User: The target is Sulfocyanin-like C-terminal domain-containing protein, from Alphaproteobacteria.

Target sequence: MRAFRLAFLLPLGSIALAATLSGSAMAASTVNVTLWDKGTNADMATNLGMNMGGSDMSKATMGVRAVPAAVKAGEVTFEVTNNSSETIHEMIVVPVHDAKSPLPYNEAENRVDEDAAGHLGEVSELDPGKAGALRLKLKPGKYLLFCNIPGHFANGMWTEVTVQ

Starting minibinder: MEKIRITKTITVDGEEFTFTFVFPKNPPFEIPSGRIFEVKGKRYVFEAILKKDNSIEFELYPLD

Folding the sequences together gives this model.
Amino acid sequence: MRAFRLAFLLPLGSIALAATLSGSAMAASTVNVTLWDKGTNADMATNLGMNMGGSDMSKATMGVRAVPAAVKAGEVTFEVTNNSSETIHEMIVVPVHDAKSPLPYNEAENRVDEDAAGHLGEVSELDPGKAGALRLKLKPGKYLLFCNIPGHFANGMWTEVTVQ
Amino acid sequence: MEKIRITKTITVDGEEFTFTFVFPKNPPFEIPSGRIFEVKGKRYVFEAILKKDNSIEFELYPLD
């Protein structure tokens, strides 16, 4: 239970604050996220990250699947499973301010610059088969879910979720 | 670029669970990260919250 759960106590003046909490309970959504790959012997693409120039996502050997890919604004819970048999993956959430601009990318580390991209939260490194959760309050907009293990974003390990 | 690695063991309903969280240092805002686990058919989230001063707060809540 969240700290601001509904309370229906008889008011002693300030109980009106409890009534304001009832609205937030009505805007809860769950997105089921699967982190997947095709195993360790496949060559990784280097240009399949968002707006990195590649467009043939069938060549990606890693990915993020989100179901549903559109949810209502408010509290969103991401339930994340690492479906890989052998590789650590993670899920970072950033806002998408301009769908045509690439994310700030650290070429030397071969990963997104998370701070410059506006990191909102994550499910940090999950071992194979493990699951995590991330609960965020999200305003309407587009958000990117991606794995930031070196090389994975550039290999296409991302997806977009719309919050409306 | 720098990472914080933290390992925490908790006990729920007599069973021990150990989790490792990996976070960026010096975040511009709070960063939550959670782990799902199950005890006797009930799912829980153990959440770590990295604060702007690099301290970490923990929270445990049922998922369902």

Advisor: All structures and binding effects here are computed predictions, not measurements.

User: Rate R5E+R35F as a change to the binder.

Advisor: Very harmful, the predictions suggest. In the starting binder, Arg5 on strand 1 forms a salt bridge with target Glu125, and Arg35 on strand 3 hydrogen-bonds to target Ser124 and Glu125. The variant has no reliable pose. Glutamate probably repels Glu125, and a phenyl ring cannot donate those hydrogen bonds.

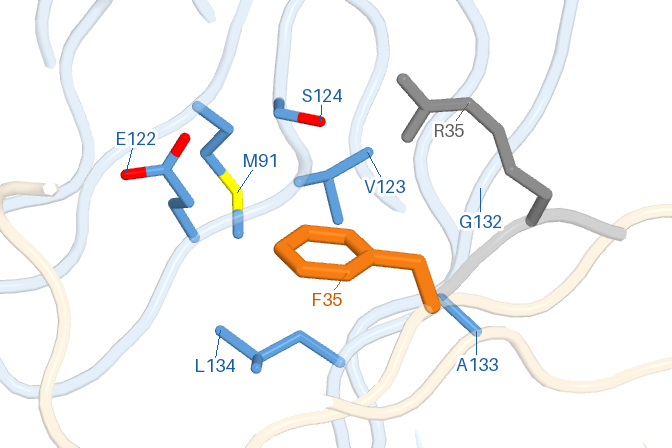
R35F overlaid on the earlier pose, with the old side chain gray, the new one orange, and target residues including Val123 and Ser124 blue. In every panel, a dashed line is a polar contact in that particular model; some don't hold up in repeat predictions, and the text doesn't count them.

User: Good or bad for binding: R43Q+E59M?

Advisor: Bad, by prediction, and the binder's placement becomes uncertain. Its Arg43, on strand 4, pairs with target Glu79, while Glu59 on strand 5 has no steady partner. Losing the charge pair is the likelier cause.

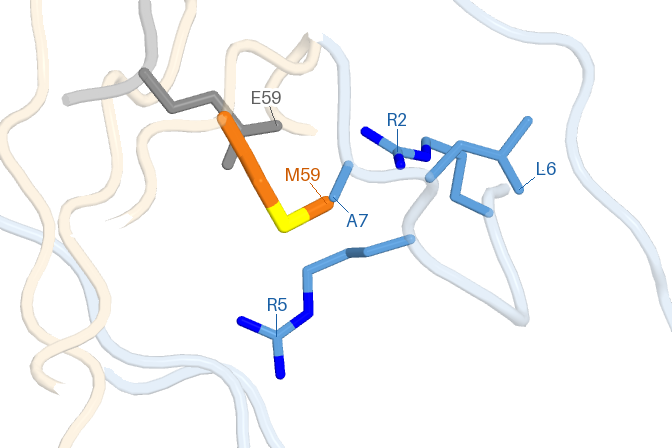
E59M with target Arg2, Arg5 and Leu6.

User: Is P32K+S33N+N54L harmful or helpful?

Advisor: Very helpful, as modelled, and it becomes the working design. On binder strand 3, Lys32 keeps the backbone hydrogen bond to target Glu122 but gives up proline's packing against Gly121 and Leu134. Asn33, like serine, hydrogen-bonds to target Ser124, which binder Val22 now also packs against. Position 54 has no lasting contact either way. Removing proline may favor strand pairing, but no replacement is isolated.

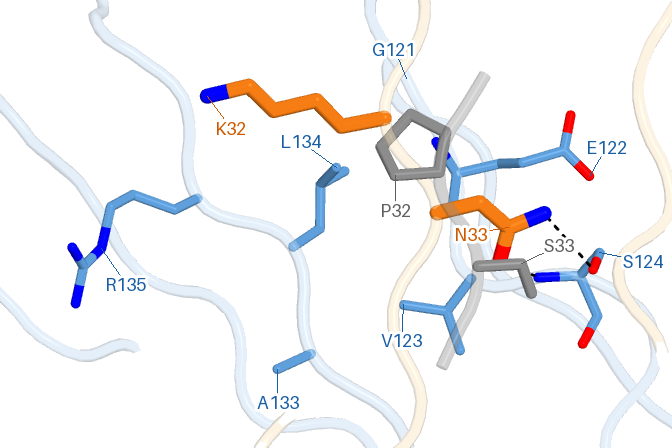
S33N and P32K with target Glu122, Ser124 and Leu134.

User: Does P24R+E59W+P62E weaken or strengthen the association?

Advisor: It is predicted to weaken it greatly. Binder loop residue 24 trades packing on target His119 for salt bridges to Glu114 and Asp115. On strand 5, Trp59 reaches target Thr20, while position 62 stays unengaged. However, binder Lys3 switches from target Glu114 to Glu125, and binder Val22 and Phe29 lose some packing, which may outweigh the gains.

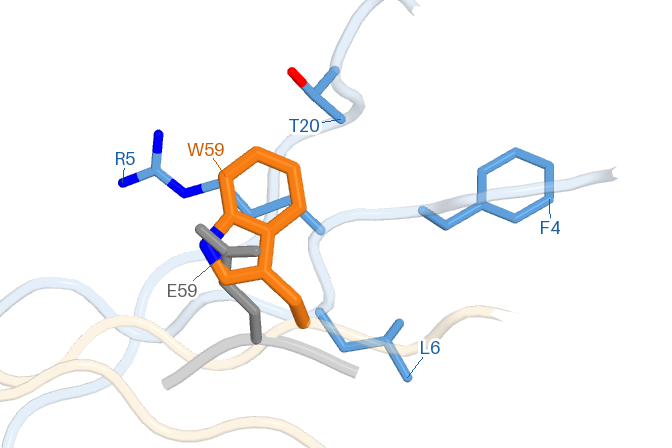
E59W with target Phe4, Leu6 and Thr20.

User: Does the binder bind better with N26T+F29Y+K32R?

Advisor: No, it is expected to bind far worse. In the binder's loop, Thr26 gains a hydrogen bond to target Asp115, but Tyr29 only grazes target His119, where phenylalanine packs against both His119 and Leu120. Arg32 keeps its backbone bond but sits near target Arg135. Lost packing and repulsion could both contribute.

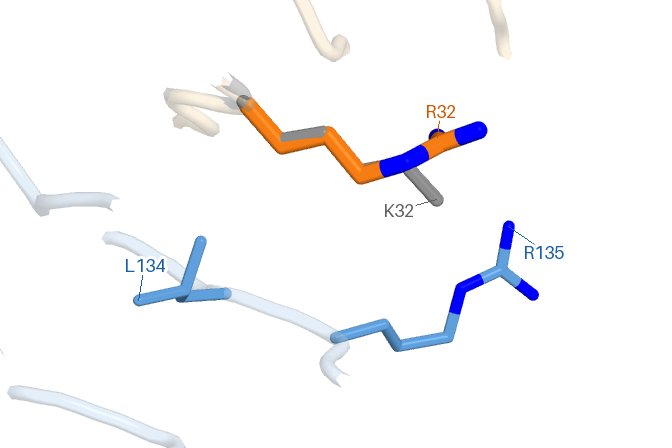
K32R with target Leu134 and Arg135.

User: In which direction does F46L+I49V push binding?

Advisor: Upward, in the predictions, so both replacements join the working design. Neither of these strand 4 positions steadily touches the target before or after, so the contacts leave the gain unexplained.

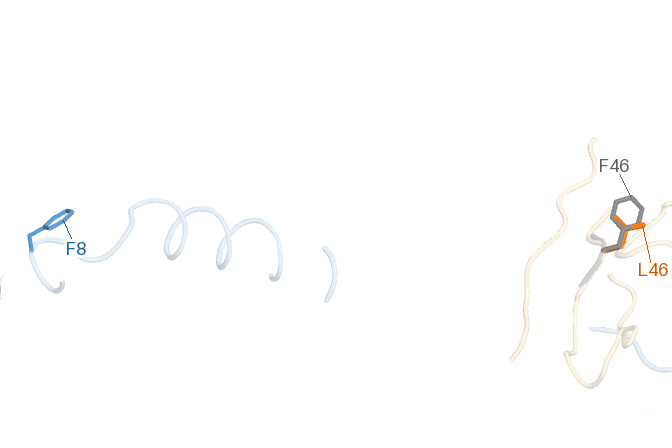
F46L with target Phe8.

User: How would you rate K3R+R35Y+E47S?

Advisor: Strongly harmful to predicted binding. The binder loses salt bridges from loop residue Lys3 to target Glu114 and from strand 4's Glu47 to target Arg135. Tyr35 lies against target Ser124 and Leu126 without arginine's hydrogen bonds to the backbone. The pose shifts, perhaps because several polar anchors go at once.

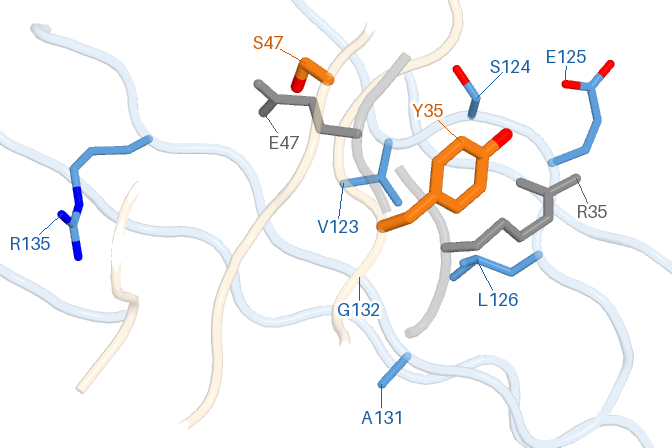
R35Y and E47S with target Ser124, Leu126 and Arg135.

User: Is R5Y+N33Q good or bad?

Advisor: Very bad, as computed, with no dependable pose. Tyrosine cannot replace binder Arg5's charge opposite target Glu125, and glutamine may be too long to reproduce Asn33's hydrogen bonds to target Ser124.

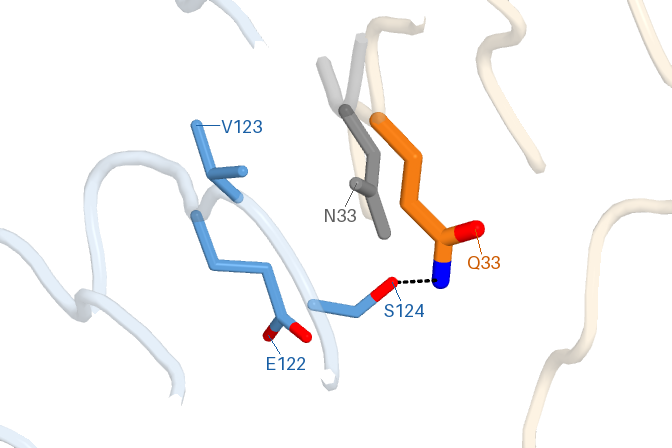
N33Q with target Glu122, Val123 and Ser124.

User: Does I31F+K32R harm or help?

Advisor: Neither, apparently: predicted binding is about level, and the working design stays. On strand 3, Phe31 extends isoleucine's contact with target His119 to Leu120 and Gly121. Arg32, still near target Arg135, loses the backbone bond to Glu122, and binder Met1 and Asn33 each lose a contact. Gains and losses may cancel.

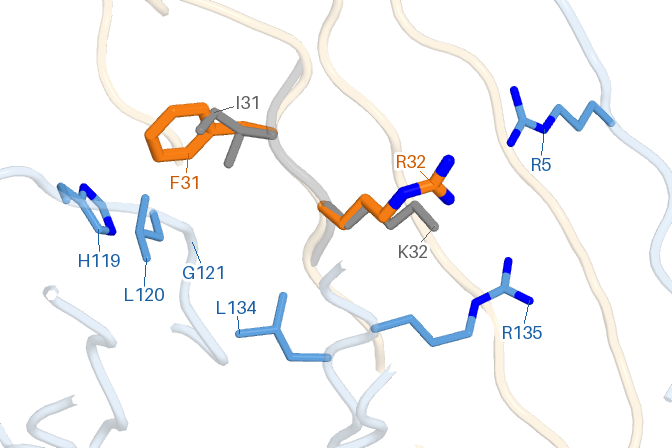
K32R and I31F with target His119, Leu120 and Arg135, the old binder overlaid on the new pose.

User: Does K32S+N33Y+G34I loosen or tighten the association?

Advisor: It loosens it sharply in the predictions, leaving no trustworthy pose. In the working design, these consecutive strand 3 residues hydrogen-bond to target Glu122, Ser124 and Ala133, respectively. Bulky side chains at 33 and 34 plausibly obstruct that close approach.

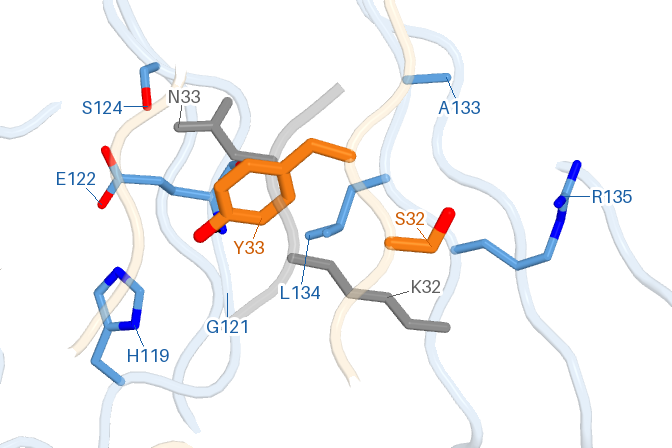
N33Y and K32S with target Glu122, Ser124 and Arg135.

User: Is binding better with G34V+R35K+E47T?

Advisor: No, the prediction is much worse, and the binder cannot be placed reliably. Valine may crowd Gly34's backbone pairing with target Ala133, lysine lacks Arg35's forked hydrogen-bonding group, and threonine cannot keep Glu47's salt bridge to target Arg135.

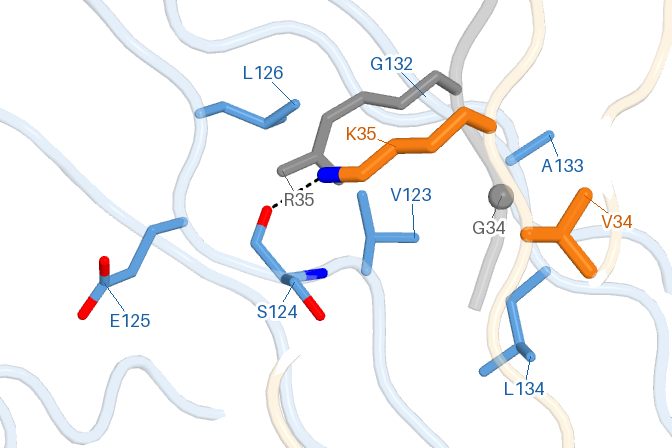
R35K and G34V with target Ser124, Glu125 and Ala133.

User: Which way does R5E+F29Y+R43Q move binding?

Advisor: Steeply downward, as modelled, with no clear pose. The binder gives up the arginines that pair with target Glu125 and Glu79, and adds a hydroxyl to the ring resting on target Leu120. Each replacement also appears in an earlier unfavorable variant, but never alone.

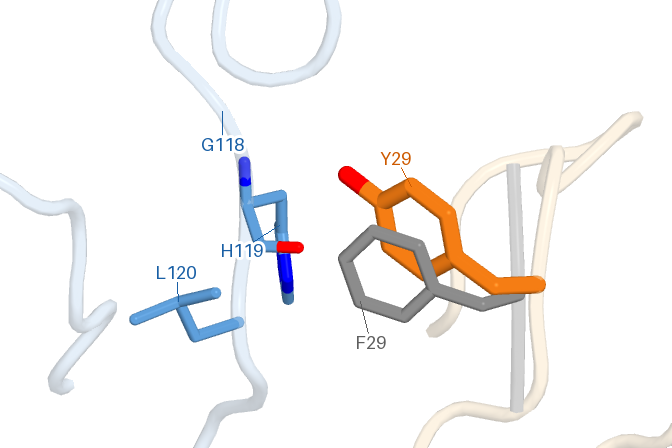
F29Y overlaid on the earlier pose, with target Gly118, His119 and Leu120.

User: Rate K3M+P24A+R43E for its effect on binding.

Advisor: Most likely very harmful, going by the predictions. Binder loop residues Met3 and Ala24 make no steady contact, so the bridge to target Glu114 disappears, and Glu43 now faces target Glu79 with a like charge. Binder Gly34 also switches backbone partner from target Ala133 to Glu122. New contacts from binder Pro28 and Lys32 seem not to compensate.

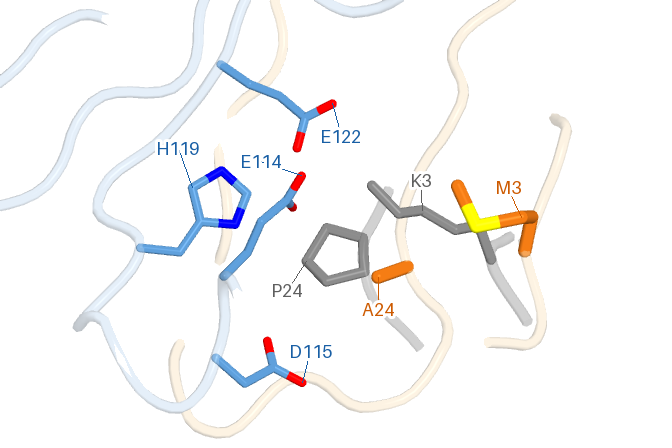
P24A and K3M with target Glu114, Asp115 and His119.

User: Good or bad for binding: I31T+E47T?

Advisor: Very bad, by prediction. Binder Thr31 still packs against target His119 and adds hydrogen bonds to it and to the Leu120 and Gly121 backbone. But target Arg135 loses its salt bridges with binder positions 47 and 59, and binder Ile36 loses its backbone bond to target Ala131. Those losses probably dominate.

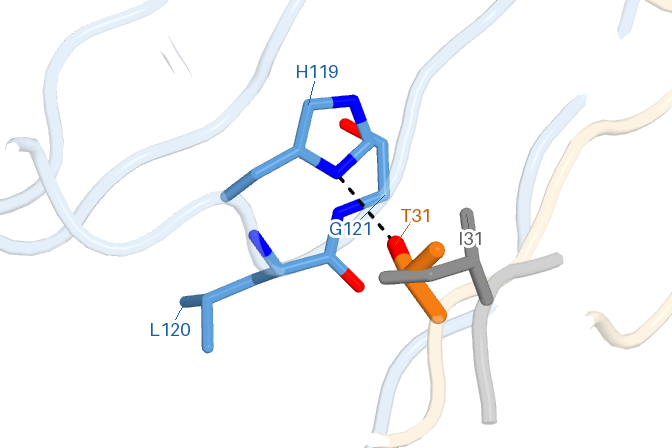
I31T with target His119, Leu120 and Gly121.

User: Is R5H+L63V harmful or helpful?

Advisor: Markedly harmful, as computed. Binder His5, shorter and mostly neutral, loses the bridge to target Glu125, and Val63 in the terminal loop no longer reaches target Glu79. Either loss could matter, despite an added hydrogen bond from binder Arg35 to target Ser124.

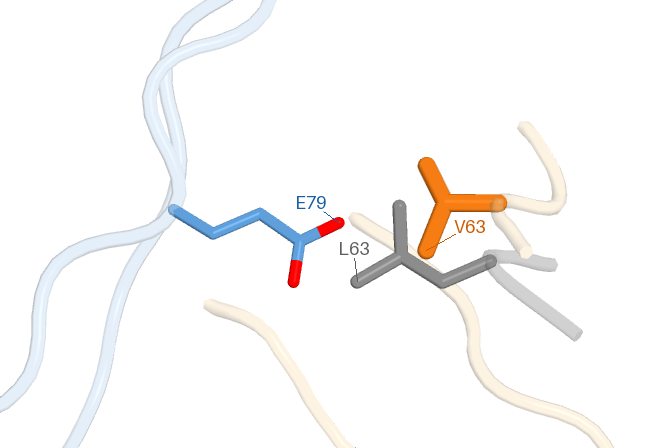
L63V with target Glu79.

User: Does R5Y+Y61F weaken or strengthen the association?

Advisor: It is expected to weaken it greatly. On binder strand 5, Phe61 packs against target Arg135 as tyrosine does, and Arg35 again gains a bond to target Ser124. Tyr5, however, merely brushes target Glu125, which points to the lost salt bridge as the main cost.

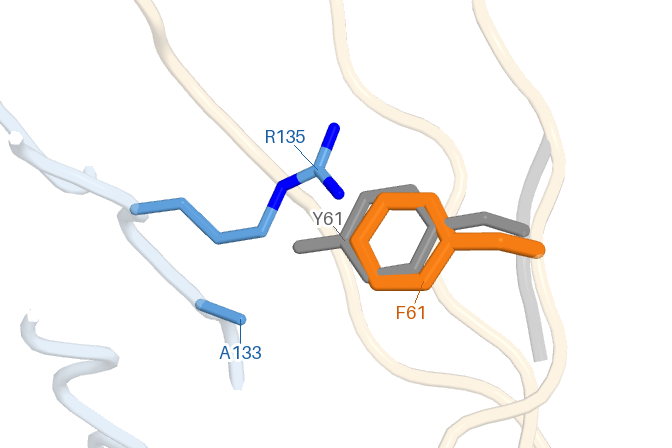
Y61F with target Ala133 and Arg135.

User: Which design is best overall, and what does this target want?

Advisor: The working design with P32K+S33N+N54L and F46L+I49V, which has a confidently modelled interface and is predicted to bind far better than the start.

Its sequence: MEKIRITKTITVDGEEFTFTFVFPKNPPFEIKNGRIFEVKGKRYVLEAVLKKDLSIEFELYPLD

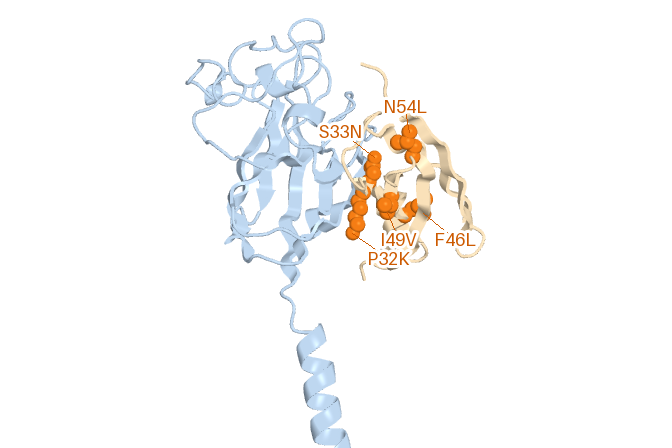
The whole final complex, target pale blue and binder pale orange, with side chains that differ from the start as orange spheres.

The predictions favor a binder whose strand 3 pairs through the backbone at positions 32, 34 and 36 with target Glu122, Ala133 and Ala131. Along it, they favor a small polar side chain at 33 for target Ser124, glycine at 34, and arginine at 35 for the target's Ser124 and Glu125 backbone. Nonpolar binder residues at 29 and 31 cover target Leu120 and His119, and an aromatic ring at 61 rests on target Arg135.

Around that strand, they favor complementary charges: binder Arg5 for target Glu125, Arg43 for Glu79, Lys3 for Glu114, and Glu47 and Glu59 for Arg135. Because the replacements come in groups, each position's role is an inference. Still, the predictions argue against removing or reversing these charges, adding bulk at 33 or 34, or putting tyrosine at 29, even when a variant gains contacts elsewhere.